Scientist: This site on a Planctomycetota acetylxylan esterase is mostly loops, with aromatic rings among charges of both signs. How does a nanobody cover the greasy parts without stranding the polar groups away from water?

The target sequence is: MDFEQEPLRIACVGASVTFGRGLPNRRTNCYPAVLQRRLDALGYRASVRNFGYSGATASRTGNEPYWRTPSFTAASRFRPQITLIMLGTNDAQFANAAARGALGADLADLVRHFRQVTEPPGEVLLAQPPPVFPPVAEIDFTALVEEVRPAITAAAEQTRTQLVDFVTPLADRSEAFPDGLHPTAAVAEQMAEVALAAIRPLIEARRSGEDATLS

The starting nanobody is: AVQLQASGGGFVQPGGSLRLSCAASGFTISTYSVGWFRQAPGKEREFVSAIYSRNGRTYYADSVKGRFTISRDNSKNTVYLQMNSLRAEDTATYYCAAFNIGVYDDDDPSQYWGQGTQVTVSS

Colleague: Every structure and binding outcome here is computed, and none is measured. Numbering runs sequentially along each chain, not by an antibody scheme. Each step changes the binder's parent sequence, meaning the best design so far.

Scientist: Take Tyr59Leu + Phe99Leu + Ile101Val. Tyr59 in CDR2 rests on target Ala95, and the other two, in CDR3, lie against target Glu138.

Colleague: That is a predicted loss, with no reliable pose. All three side chains shrink, so reduced packing is a plausible cause.

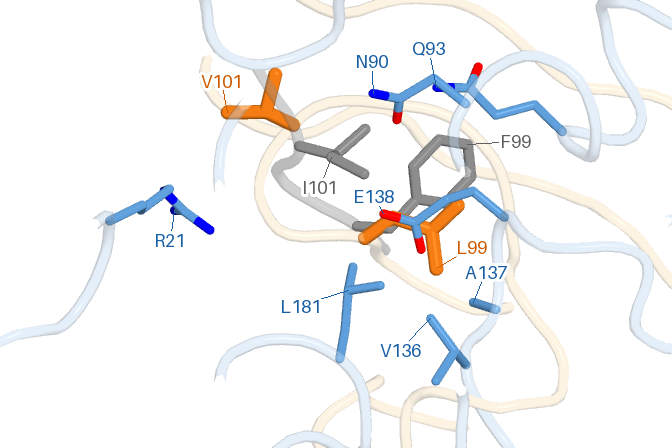
Ile101Val + Phe99Leu on the earlier pose near target Glu138, with old side chains gray, new ones orange and target residues blue. These views use one predicted model apiece and draw its polar contacts as dashes; the text goes by what most predictions agree on, which may be fewer bonds.

Scientist: And Tyr52Phe + Tyr59Lys? Both CDR2 tyrosines touch target Ala95, and Tyr52 hydrogen-bonds to target Gln93.

Colleague: Predicted affinity decreases, and the placement is uncertain. Phenylalanine lacks the hydrogen-bonding hydroxyl and lysine replaces a ring with a charge; either could matter.

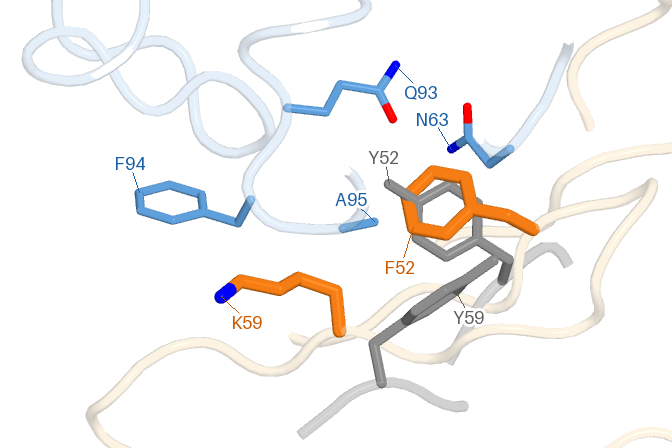
Tyr52Phe + Tyr59Lys near target Gln93 and Ala95.

Scientist: What about Val103Ser + Gln111Asp in CDR3? Val103 meets target Tyr53, while Gln111 touches target Val136 and bonds to the backbone of target Ala137 and Asp179.

Colleague: The pair is predicted to destabilize the complex. No dependable pose emerges, but aspartate cannot donate hydrogen bonds as glutamine does, and it might repel target Asp179.

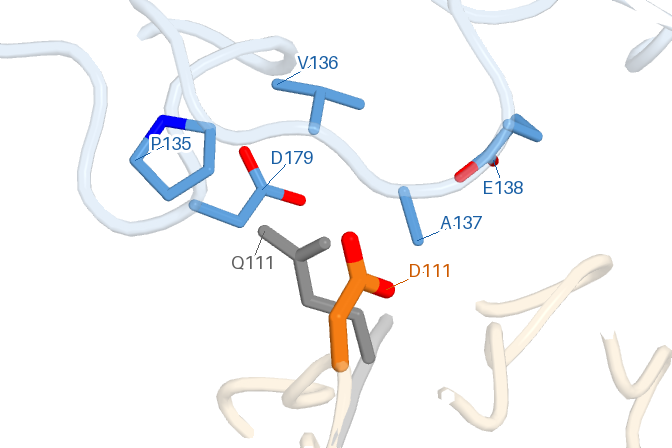
Gln111Asp on the earlier pose near target Ala137 and Asp179.

Scientist: Consider Gly102Ala + Asp106Pro + Gln111Ser. Gly102 grazes target Arg21, Ser54 and Gly55, Asp106 leans on that arginine, and Gln111 has its backbone bonds.

Colleague: A predicted loss follows, without trustworthy contacts. Alanine and proline may restrict CDR3's shape, and serine may fall short of the target backbone.

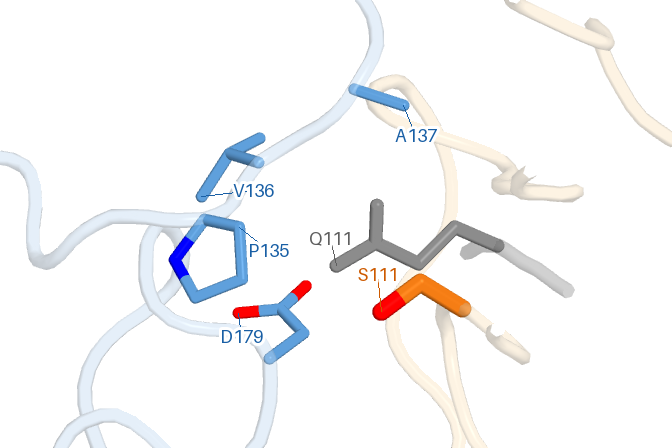
Gln111Ser near target Val136, Ala137 and Asp179.

Scientist: How about Val103Gly + Tyr104Asp + Asp108Glu? Val103 sits on target Tyr53, Tyr104 has no steady partner, and Asp108 brushes target Arg21.

Colleague: Predicted affinity increases, and this becomes the parent sequence. Gly103 skims target Arg21 and Ser54, Asp104 lies against target Phe19, and Glu108 makes no lasting contact. A more flexible loop may let the aspartate settle there, though no change is isolated.

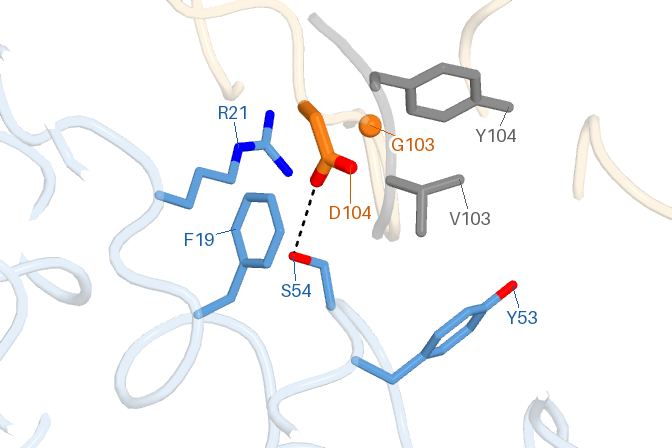
Val103Gly + Tyr104Asp near target Phe19, Tyr53 and Ser54.

Scientist: Then Gly103Arg + Asp104Leu, replacing that lightly touching glycine and the aspartate on target Phe19?

Colleague: It gives a predicted loss. Arg103 finds no stable partner and Leu104 only grazes target Arg21, so losing the aspartate's contact may be the cost.

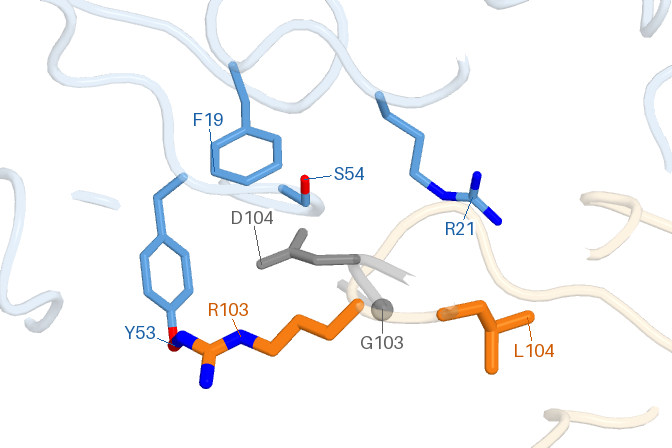
Gly103Arg + Asp104Leu near target Phe19 and Arg21.

Scientist: Take Phe99Tyr + Asp104Ser + Gln111Ser. Phe99 now covers target Ala137 and Glu138, Asp104 meets target Phe19, and Gln111 bonds to target Ala137's backbone.

Colleague: The predicted loss is large, and the pose is unresolved. The serines may give up contacts, or tyrosine's hydroxyl may fit poorly.

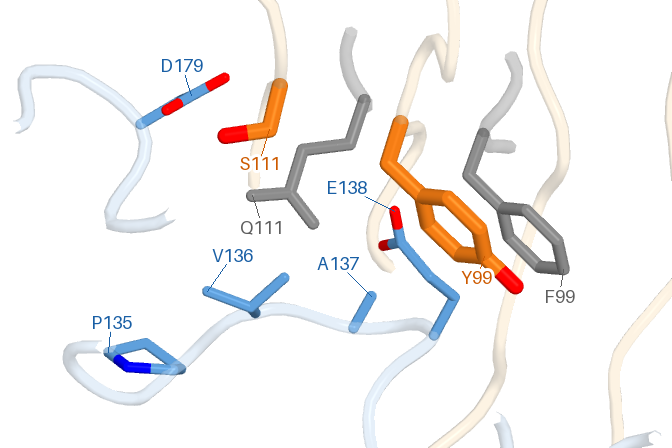
Phe99Tyr + Gln111Ser near target Ala137 and Glu138.

Scientist: What of Tyr52Phe + Phe99Trp + Ile101Met? Tyr52 bonds to target Gln93, and the others contact target Glu138.

Colleague: Predicted affinity decreases. Without a credible pose, crowding by tryptophan and the missing hydroxyl are only possible explanations.

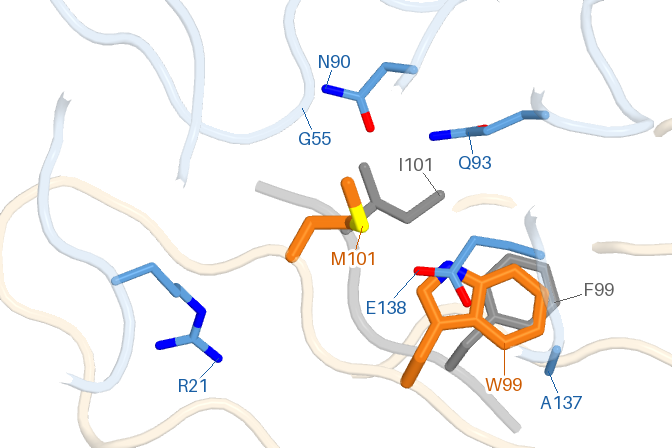
Ile101Met + Phe99Trp near target Ala137 and Glu138.

Scientist: And Asp106Gln + Gln111Leu? Asp106 now brushes target Gly22 and Leu23, while Gln111 holds target Ala137's backbone.

Colleague: They are predicted to destabilize the complex greatly. The new contacts are uncertain, but leucine's side chain cannot hydrogen-bond, which probably contributes.

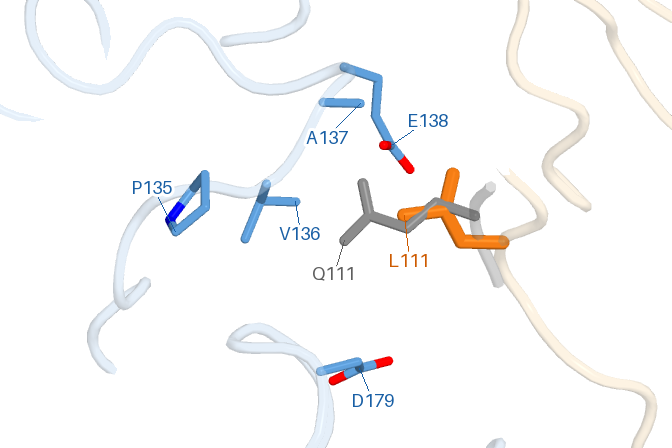
Gln111Leu near target Ala137 and Asp179.

Scientist: Consider Arg54Glu + Ser110Glu. Arg54 in CDR2 forms a salt bridge with target Glu64, and Ser110 in CDR3 bonds to target Asp179.

Colleague: Predicted affinity decreases sharply, leaving no convincing pose. Each change puts an acid where a target acid is the partner, so repulsion is likely.

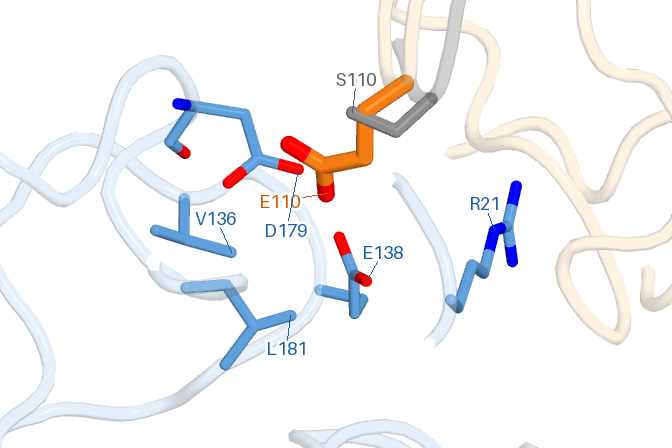
Ser110Glu on the earlier pose near target Asp179.

Scientist: What about Tyr52Lys + Arg54Gln + Asp104Lys? Their present target partners are Gln93, Glu64 and Phe19, respectively.

Colleague: That brings a large predicted loss, with no settled placement. Glutamine cannot keep the salt bridge, and the lysines may be poor substitutes for a ring and a short acid.

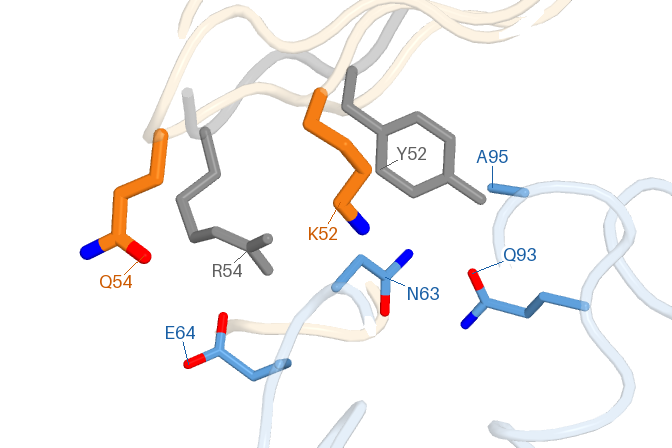
Tyr52Lys + Arg54Gln near target Glu64 and Gln93.

Scientist: And Asp104Phe + Ser110Asn + Gln111Leu, where the old residues meet target Phe19, Asp179 and Ala137?

Colleague: These are predicted to destabilize the complex severely. The geometry is unclear, though disturbing neighboring hydrogen bonds at binder positions 110 and 111 could explain it.

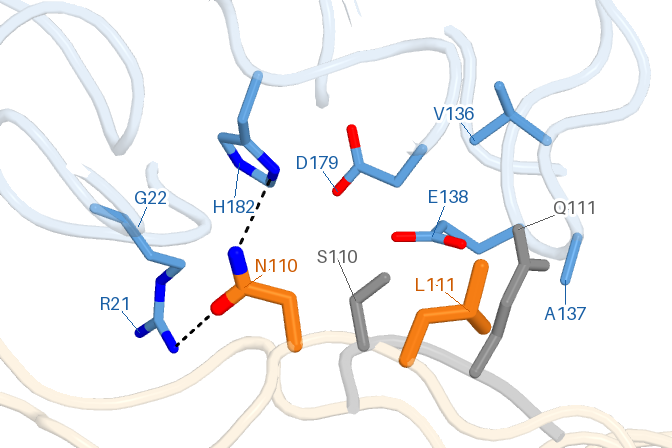
Ser110Asn + Gln111Leu near target Ala137 and Asp179.

Scientist: Take Ile29Leu + Arg57Asn + Gly103Val. The first two, in CDR1 and CDR2, lack steady target contacts, and Gly103 skims target Arg21 and Ser54.

Colleague: It is a predicted gain, and all three enter the parent sequence. Leu29 and Asn57 still lack partners, Val103 bonds through its backbone to target Arg21, and framework Trp113 picks up target Pro135. The loop may sit better, but these contacts cannot apportion the credit.

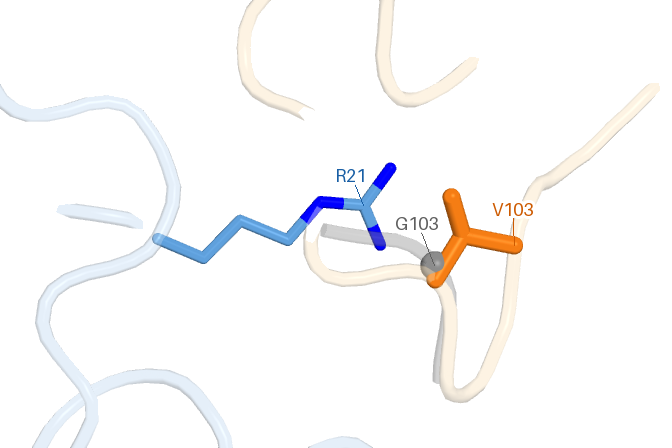
Gly103Val near target Arg21.

Scientist: How about Val103Asp + Asp104Ser? Val103 has that backbone bond, and Asp104 touches target Phe19 and now bonds to target Ser54.

Colleague: The pair is predicted to stabilize the complex and is carried forward. Asp103 nestles against target Phe19 and Ser54, bonding to that serine's side chain and backbone, while binder Ser104 grazes target Arg21. The carboxylate seems better placed to accept hydrogen bonds from position 103.

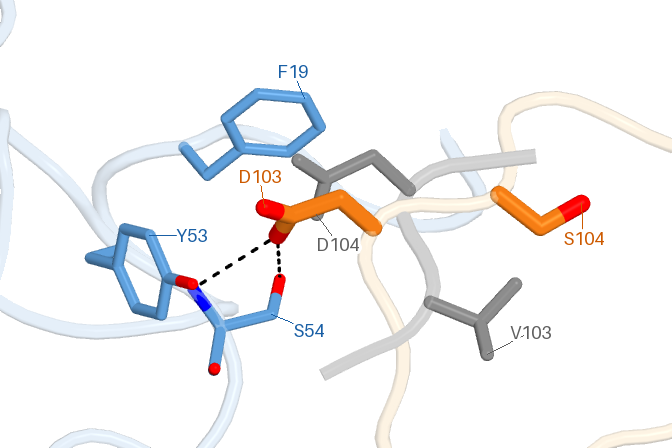
Val103Asp + Asp104Ser near target Phe19, Tyr53 and Ser54.

Scientist: Then Ser104Asp + Asp105Thr? Ser104 has only that light touch, and Asp105 forms a salt bridge with target Arg26.

Colleague: Predicted affinity decreases steeply. Asp104 merely brushes target Ser54, and Thr105 target Arg21. Binder Asp103 loses target Phe19 and its bonds to target Ser54. Together with the lost salt bridge, that apparently outweighs its new backbone bond to target Arg21 and binder Ile101's new packing against target Leu181 and His182.

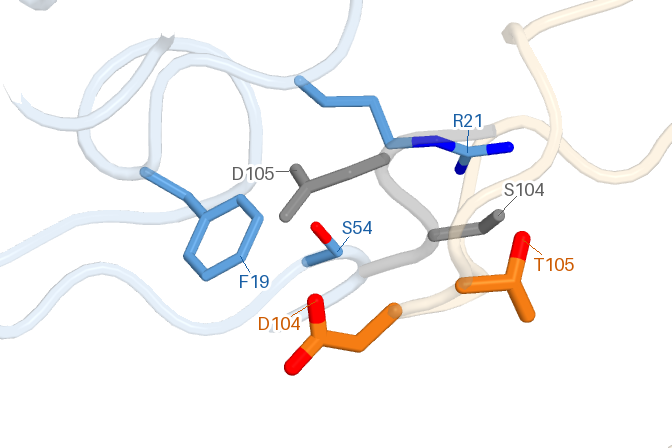
Ser104Asp + Asp105Thr near target Phe19, Arg21 and Ser54, with the old binder laid onto the new pose.

Scientist: And Asp103Ser + Ser104Asp + Gln111Asp? Asp103 holds target Phe19 and Ser54, Ser104 grazes target Arg21, and Gln111 bonds to the target backbone at Pro135, Ala137 and Asp179.

Colleague: The result is a large predicted loss with no reliable pose. Two hydrogen-bonding anchors are probably weakened together.

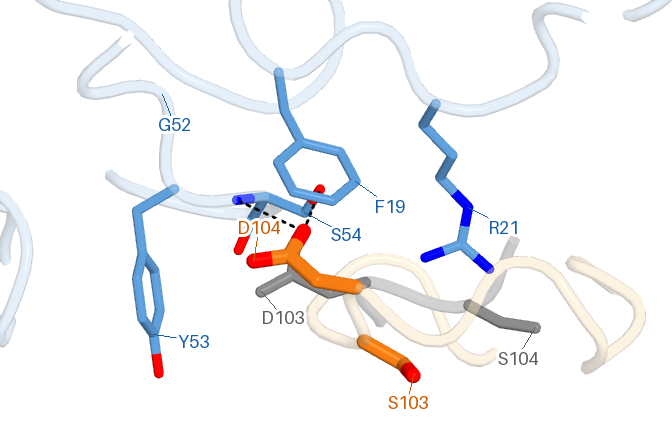
Asp103Ser + Ser104Asp near target Phe19 and Ser54.

Scientist: Which design comes out best overall?

Colleague: The one carrying Ile29Leu + Arg57Asn + Val103Asp + Tyr104Ser + Asp108Glu, a large predicted gain over the start with a confidently modelled interface.

Its sequence is: AVQLQASGGGFVQPGGSLRLSCAASGFTLSTYSVGWFRQAPGKEREFVSAIYSRNGNTYYADSVKGRFTISRDNSKNTVYLQMNSLRAEDTATYYCAAFNIGDSDDDEPSQYWGQGTQVTVSS

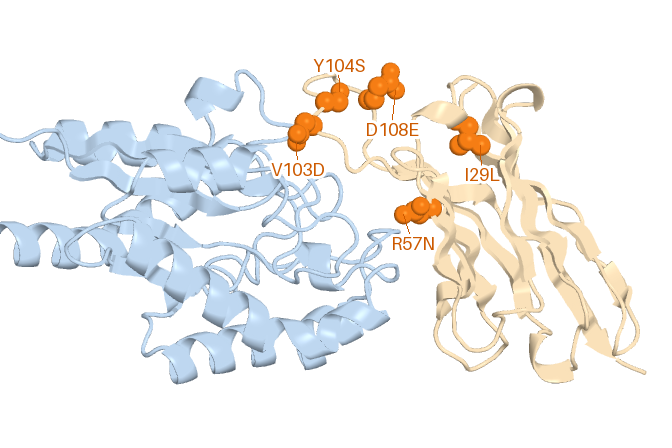
The final complex, with the target pale blue, the binder pale orange and side chains differing from the start as orange spheres.

Scientist: So what does this target want from a binder?

Colleague: The predictions favor aromatic rings over its loops: framework Phe37 and Phe47 on target Phe94, Tyr52 and Tyr59 on target Ala95, Phe99 on target Ala137 and Glu138, and Trp113 on target Pro135 and Ala137.

They also favor matched polar partners. Binder Tyr52 bonds to target Gln93, Arg54 pairs with target Glu64, and Asp105 with target Arg26. A short acid at binder position 103 engages target Ser54, a small hydroxyl at 110 meets target Asp179, and glutamine's amide at 111 reaches the target backbone. The binder's backbone from 100 to 102 holds target Arg21.

They disfavor acids at binder positions 54, 110 and 111, serine or leucine at 111, resizing 99 and 101, and shifting the acid from 105 to 104. Because the changes come in groups, each single-position preference remains an inference.